# Reshaping a minibinder against CheC

The starting design was a helical minibinder of 94 residues, set against CheC, an inhibitor of MCP methylation from Clostridia.

Target sequence: MEDGVQTDLTELSDIQLDALKEIANIGAGNAATAFSQMLDRRIDMSVPKVDIMPLNEIPEILGGPESLIAGILVEVMGEIPGKILFALDEASAKRMTALLVDRRLNNVEEQTEEIQESTLKEMGNILTNSYLNALSRMTNLSSVPSVPGLAQDMAGAILEVAFLQVGYIGDYALVVETEFWDGKDKISGNFFFIPTPESLNKILSKLGVGQI

Starting binder: MDLLERVKKFIKEAYLKFGKNIDDEELRYFLSSMFVNFLDAENLEEIFKLFEIYKEFLKELKDTKESREFKKLFEKKYKEYKKEYEKEKKEKKR

The predicted pose of the binder on its target:
């Protein structure tokens, strides 16, 4: 990626990048284990791809600003405040809903939009806690996620809501591409953590100081 | 089954039992958070740190029949497990 915008991105060490990849892998593994126990069946996961990117590049990751997505929004509090957006395309949102409804809500006969919203929020909560827990272990920085919100709209509209808050919104996102398999069915999404600038500096400092 | 695995089993069972109530979103998200974080814990020290954290979050749950029932169960099990943990620590120092 050629952005050349911030010295922090151009100055990341191999150790910091490797630590971020390890955090993502641990968080993804924890999430897969949680889903497998919840569903009483094996849920597999690819090795996630990890990047740090400027906020203005996120719309292209989501397929352009007019792409329809389901966005799960979480506030992060504690030692590394920021915002989380987990974004799924419509096909992945439908697959995830079907997977979780079949196991947990066997007798739900109608109200598919209400059930989809509830299900996607629950998935987002599991993923959020799995990734934040992995980050906390590696950095020794604690965090507390909010109750998730859900928006289904064009990516551009959702990103405006996520980024329009004044104050503690940072200029960069930590991105984890997330893929799960239930047999042959793939569920894909992008997990974005947008820390405050202070939070980002804390995270990178912890990852660059010493190997543990 | 050792204490660590018994705690994890309790949390999983509570999540599965109480998480069926779609109308009580706060309880559901509280329990899914507990489920993940307790599942990921590697030792009893981490478990009891988590108990203290969630004990504080319990105070913020909306008052429902299900949340009251879970609060009672949580307090009962926390006391039971903490007593066992303290006993095991004393016996190891003998």
């Amino acid at each position: 990626m050629e952005d050349g915008v911030q010295t922090d991105l151009t100055e990341l060490s191999d150790i910091q990048l490797d630590a971020l990849k390890e955090i993502a892998n641990i968080g993804a593994g924890n999430a897969a284990t949680a889903f497998s126990q919840m569903l009483d069946r094996r849920i597999d996961m690819s090795v996630p791809k990890v990047d740090i990117m400027p906020l203005n590049e996120i719309p292209e990751i989501l397929g352009g600003p007019e792409s329809l997505i389901a966005g799960i929004l979480v506030e992060v509090m504690g030692e590394i405040p920021g915002k989380i957006l987990f974004a799924l395309d419509e096909a992945s949102a439908k697959r995830m809903t079907a997977l979780l409804v079949d196991r947990r809500l066997n007798n739900v006969e109608e109200q598919t939009e209400e059930i989809q919203e509830s299900t996607l929020k629950e998935m987002g909560n599991i993923l959020t806690n799995s990734y934040l827990n992995a980050l906390s272990r590696m950095t020794n920085l604690s965090s507390v996620p909010s109750v998730p919100g859900l928006a289904q709209d064009m990516a551009g509209a959702i990103l405006e809501v996520a980024f329009l808050q004044v104050g503690y919104i940072g200029d960069y996102a930590l991105v984890v591409e997330t893929e799960f398999w239930d047999g042959k069915d793939k569920i894909s999404g992008n997990f974005f953590f947008i820390p405050t600038p202070e939070s980002l500096n804390k995270i990178l400092s912890k990852l660059g100081v010493g190997q543990i | 089954m050792d204490l660590l695995e018994r705690v994890k089993k309790f949390i999983k069972e509570a999540y599965l039992k109480f998480g069926k109530n779609i109308d009580d979103e706060e309880l559901r998200y509280f329990l899914s958070s507990m489920f993940v974080n307790f599942l990921d814990a590697e030792n009893l020290e981490e478990i009891f740190k988590l108990f203290e954290i969630y004990k504080e979050f319990l105070k913020e749950l909306k008052d429902t029949k299900e949340s009251r029932e879970f609060k009672k169960l949580f307090e009962k099990k926390y006391k039971e497990y903490k007593k066992e943990y303290e006993k095991e620590k004393k016996e190891k120092k003998r």

The binder's second helix lay across the target's Asn30–Met38 and Ser118–Arg137 helical stretches, with its first and third helices touching at the edges. All structures and effects here were computed, by comparing predicted interfaces, and none was measured.

## Round 1: Y15E, Y29E, N37L

If tested, Y15E, Y29E and N37L together should come out far behind the starting design. No reliable placement emerged. Binder Tyr15 had hydrogen-bonded to target Glu122, Tyr29 had covered Lys121, Glu122, Asn125, Val147 and Pro148, and Asn37 had hydrogen-bonded to Asn129. Replacing both rings with acids near Glu122 plausibly traded packing for repulsion.

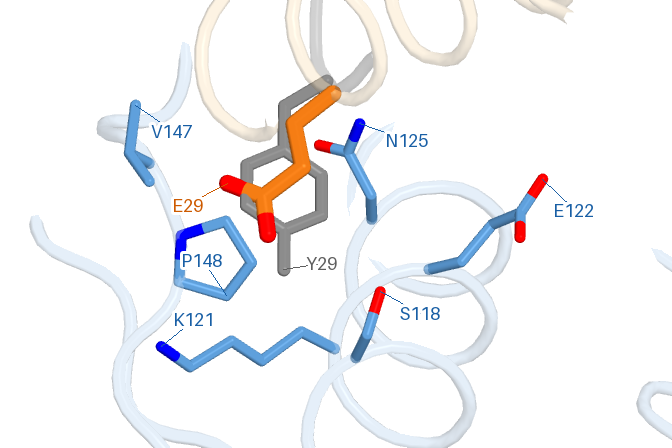
Y29E near Lys121, Asn125, Val147 and Pro148, with the old side chain gray, the new one orange and target residues blue. Throughout, dashed lines are the polar contacts of just the one model drawn; the discussion ignores those that don't recur across predictions.

## Round 2: K20R, F35E, L39R, E46Q

With K20R, F35E, L39R and E46Q applied, predicted binding was greatly reduced. The complex could not be modelled with confidence. Binder Phe35 and Leu39 had rested against target Ala34 and Gln37, where charges may have been costly to bury. Gln46 could not keep Glu46's salt bridge to target Arg137, while Lys20 had made little contact.

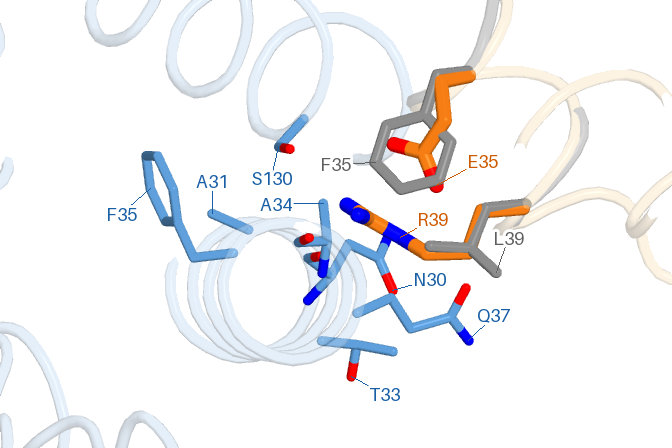
L39R and F35E, laid onto the earlier pose, near target Thr33, Ala34 and Gln37.

## Round 3: R28K, S33N

The R28K, S33N variant behaved as a compromised binder in the prediction. Its position was uncertain. Binder Arg28 had engaged target Ser118 and Glu122, and Ser33 had hydrogen-bonded to Asn129. Both substitutions kept the general chemistry, so reach and geometry may have mattered.

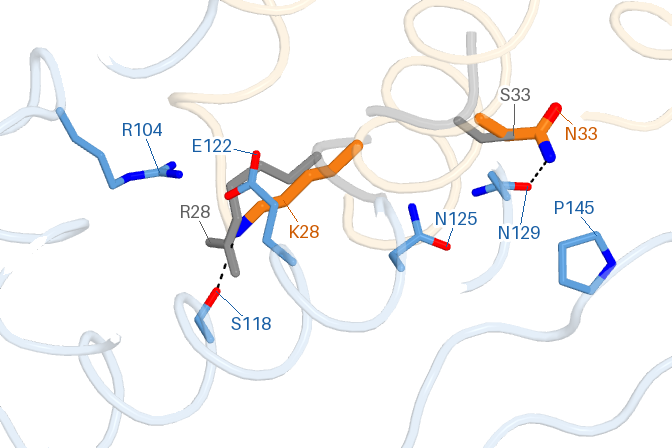
R28K and S33N near target Ser118, Glu122 and Asn129.

## Round 4: G19E, F57E

Bearing G19E and F57E, the binder was predicted to bind more strongly and became the incumbent. The contacts did not explain this: binder Glu19 approached the like-charged target Glu122, and Glu57 lacked Phe57's steady packing on target Val144.

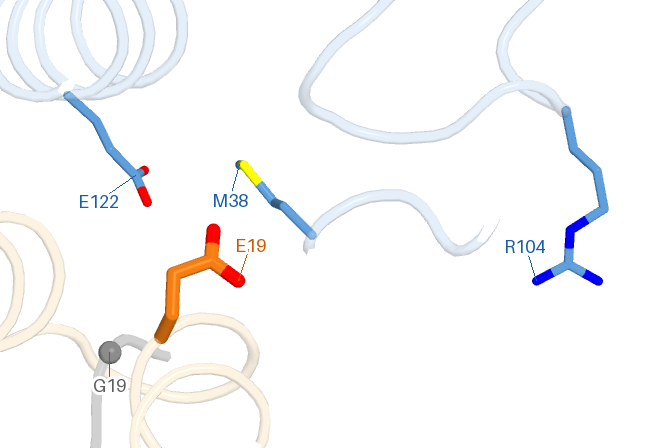
G19E near target Met38, Arg104 and Glu122.

## Round 5: E19Q, E25A, N37R, L39A

Where E19Q, E25A, N37R and L39A were made, computed affinity fell sharply. No dependable pose remained. Gln19 removed a charge near target Glu122, but the binder also gave up Glu25's salt bridge to Lys121, Asn37 (then hydrogen-bonded to Asn133), and Leu39's bulk against Thr33, Ala34 and Gln37. No single cause could be separated.

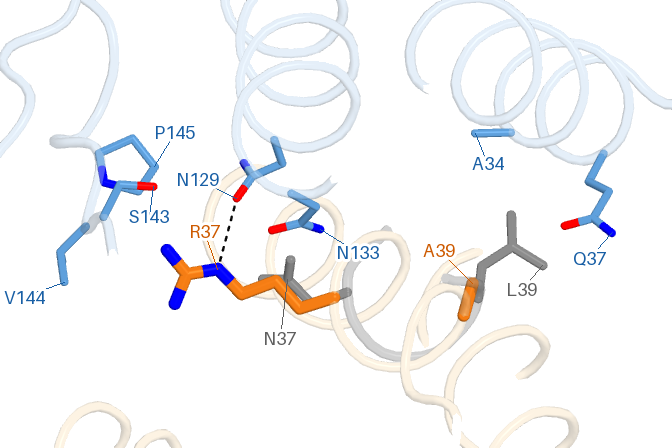
N37R and L39A near target Ala34, Gln37, Asn129 and Asn133.

## Round 6: L16F, S32L, L50H

A binder carrying L16F, S32L and L50H should, if tested, trail the incumbent. Binder Leu32 exchanged serine's hydrogen bond to target Asn125 for packing on Glu122, Asn125 and Ile126. Phe16 settled against target Met38, and His50 grazed Asn133. Binder Phe35 lost Ala34 and Tyr29 lost its backbone bond to Asn125, but other hydrogen bonds formed, leaving the decline unexplained.

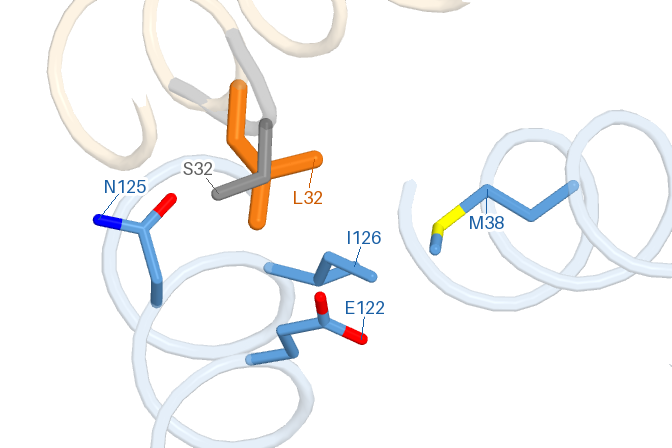
S32L near target Glu122, Asn125 and Ile126.

## Round 7: L39V, D40L, E42P

With L39V, D40L and E42P applied, binding was presumably enhanced, and this variant took over as the incumbent. Binder Asp40 had bonded to target Asn30 and Arg137; Leu40 instead packed on Asn30, Thr33 and Asn133. Val39 reached only Gln37, while Lys12 gained a salt bridge to the target's Asp40. Binder positions 40, 42 and 46 all lost their salt bridges to Arg137, suggesting that packing against polar residues could compensate for ion pairs at this edge.

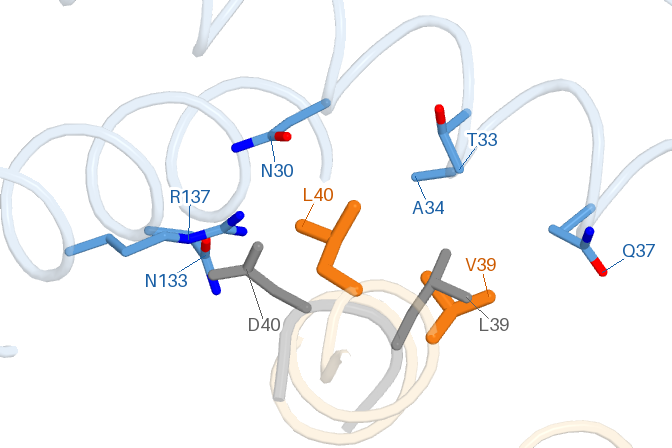
D40L and L39V near target Asn30, Thr33, Gln37 and Asn133.

## Round 8: F18M, S32L, P42E

The F18M, S32L, P42E variant was modelled as an improved binder and was carried forward. Binder Leu32 again lay against target Glu122, Asn125 and Ile126, whereas Met18 made no lasting contact and the restored Glu42 only brushed Arg137. Leucine's broader nonpolar surface was a plausible contributor. If so, its companions or the different background outweighed it in round 6.

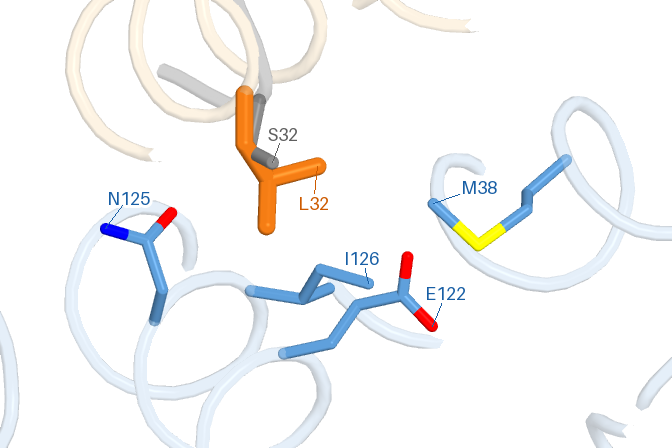
S32L beside target Met38, Glu122, Asn125 and Ile126.

## Round 9: E19G, I22A, V39I, E56K

Bearing E19G, I22A, V39I and E56K, the binder was expected to hold the target more strongly, making it the new incumbent. Binder Ile39 reached target Ala34 as well as Gln37. Restoring Gly19 removed an acid near target Glu122, and binder Lys20 formed a salt bridge there. Ala22 gave up packing on target Glu114, and Lys56 stayed clear. Relieved repulsion and fuller packing could both have helped.

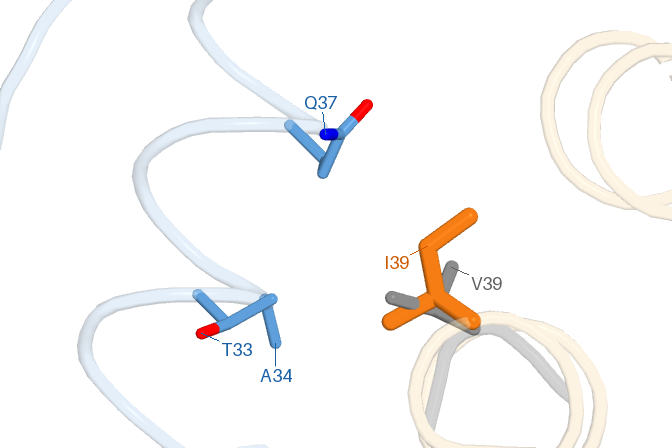
V39I near target Thr33, Ala34 and Gln37.

## Round 10: L32Q, F35M, L40R, E46Y

Where L32Q, F35M, L40R and E46Y were made, predicted affinity dropped steeply. The binder shifted. Its Gln32 hydrogen-bonded to target Glu122 and Asn125, Arg40 bonded to Asn30, and Tyr46 traded a salt bridge for packing around Arg137. However, Met35 lost phenylalanine's hold on target Gln37 and Met38, and binder Lys12 and Tyr15 lost their polar links. The new bonds apparently could not replace the earlier fit.

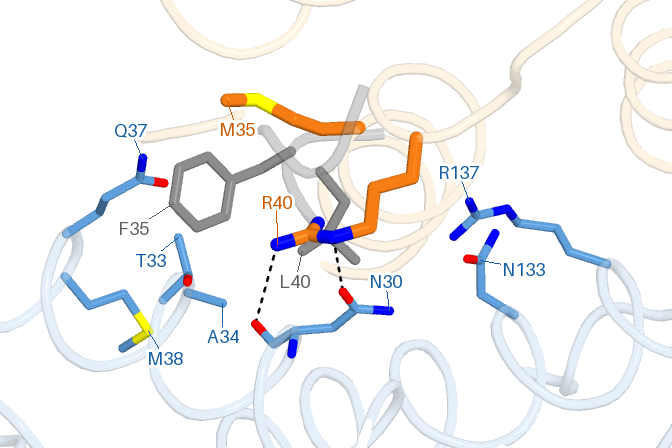
L40R and F35M near target Asn30, Thr33, Gln37 and Met38.

## Round 11: L4E, L16F, F30L, I39S

If tested, L4E, L16F, F30L and I39S together should finish about level with the incumbent, which was retained. Binder Ser39 kept only a light touch on target Gln37, while Phe16 gained packing on Met38; positions 4 and 30 stayed off the target. Either loss and gain balanced, or position 39 tolerated a small residue.

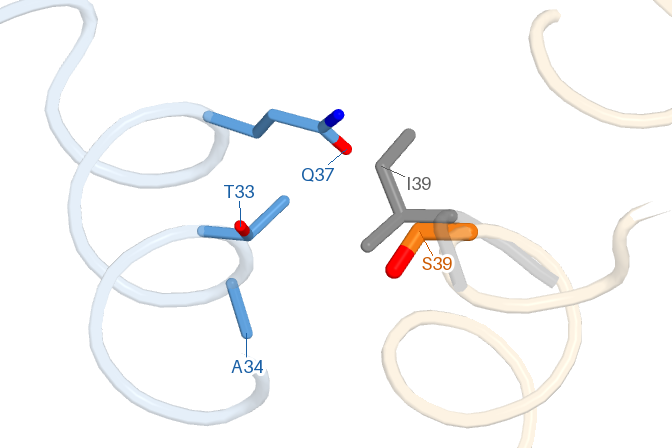
I39S near target Thr33, Ala34 and Gln37.

## Round 12: Y15R, L16Y, L40Y

With Y15R, L16Y and L40Y applied, modelled binding was much weaker. Binder Arg15 formed a salt bridge with target Glu122, but Lys20 lost its own, and Lys12 lost its links to target Gln37 and Asp40. Tyr16 made no stable contact. Tyr40 engaged Asn30 without leucine's packing on Thr33 and Asn133, so the ring may have fitted poorly.

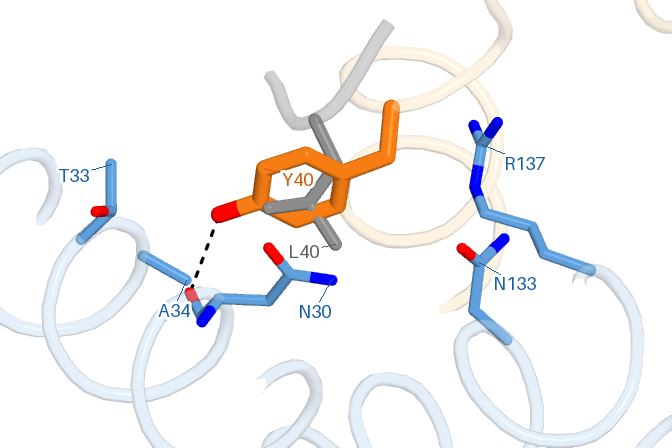
L40Y near target Asn30, Thr33 and Asn133.

## Round 13: I39S, L40S, K56E

The I39S, L40S, K56E variant behaved as a poorer binder in the calculation. Binder Ser39 merely skimmed the target, Ser40 lost Thr33 and Asn133, and Glu56 made no contact. Hydrogen bonds from binder Ser33 to target Asn125 and from Asn37 to Asn129 also disappeared. Because I39S had been tolerated in round 11, L40S was the likelier cause, though it was not isolated.

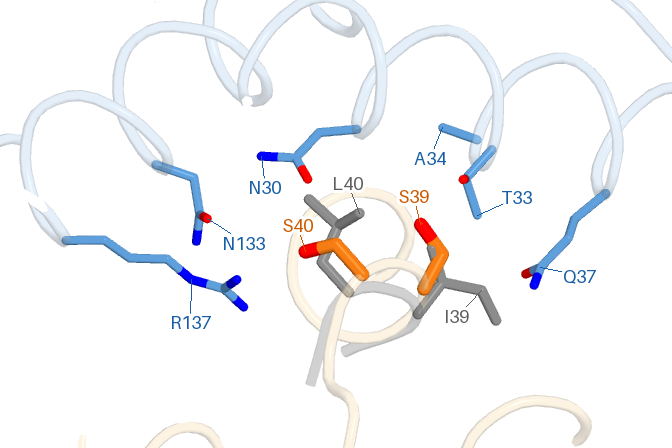
L40S and I39S near target Asn30, Thr33, Ala34 and Gln37.

## Round 14: Y15E, Y29L, N37S, L40H

Bearing Y15E, Y29L, N37S and L40H, the binder was predicted to bind far less strongly. It had no trustworthy placement. As in round 1, binder Tyr15, Tyr29 and Asn37 were replaced together, this time along with Leu40. Leucine probably covered less of target Val147 and Pro148, serine may have fallen short of Asn129 and Asn133, and Glu15 again risked repelling Glu122.

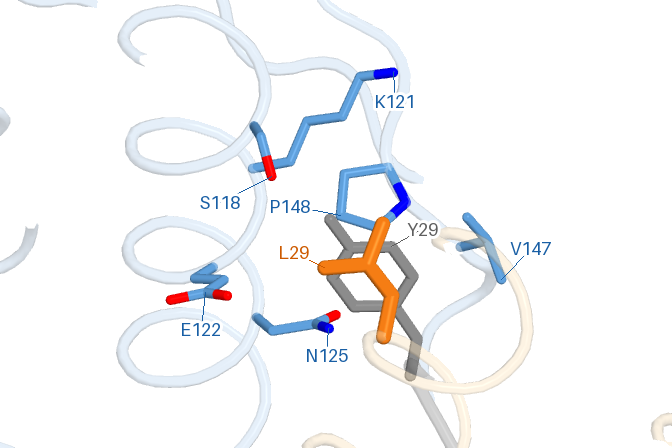
Y29L near target Lys121, Asn125, Val147 and Pro148.

## Round 15: M18Q, E45D, K92E

Where M18Q, E45D and K92E were made, computed affinity was roughly preserved, and the incumbent stayed. None of these binder positions touched the target consistently before or after, which probably explained the tolerance.

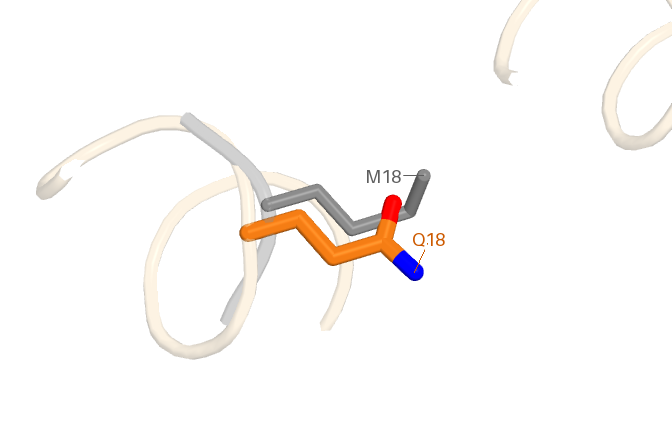
M18Q, with no target residue close enough to be drawn.

## What the target wants

The best design came from round 9, with a confidently modelled interface and a predicted standing far above the start. Its net substitutions were F18M, I22A, S32L, L39I, D40L, E56K and F57E.

Final binder: MDLLERVKKFIKEAYLKMGKNADDEELRYFLLSMFVNFILAENLEEIFKLFEIYKKELKELKDTKESREFKKLFEKKYKEYKKEYEKEKKEKKR

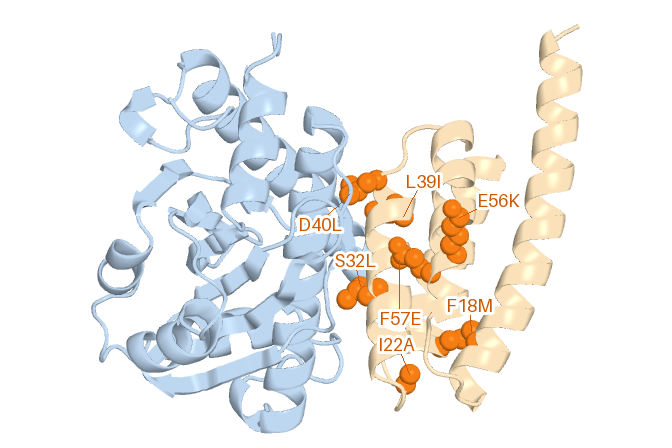
The final complex, target pale blue and binder pale orange, with side chains that differ from the start as orange spheres.

Since substitutions always came in groups, individual preferences remained inferences. The predictions favored nonpolar packing along the binder's second helix: Leu32 against target Ile126, Phe35 against Gln37 and Met38, Val36 against Ala34 and Ile126, and Leu40 against Asn30, Thr33 and Asn133. Tyr29 supplied a ring over Val147 and Pro148. Position 39 suited isoleucine but accepted serine in one setting.

They also favored small polar side chains, binder Ser33 and Asn37, facing target Asn125, Asn129 and Asn133. Around the rim, binder Tyr15 and Lys20 met target Glu122, Lys12 met Asp40, Glu25 met Lys121, and Glu46 met Arg137.

The predictions argued against replacing Tyr15, Tyr29, Phe35 or Asn37, against changing Arg28 and Ser33 together, and against swapping Leu40 for arginine, tyrosine, serine or histidine. New hydrogen bonds or salt bridges did not rescue variants that lost this fit.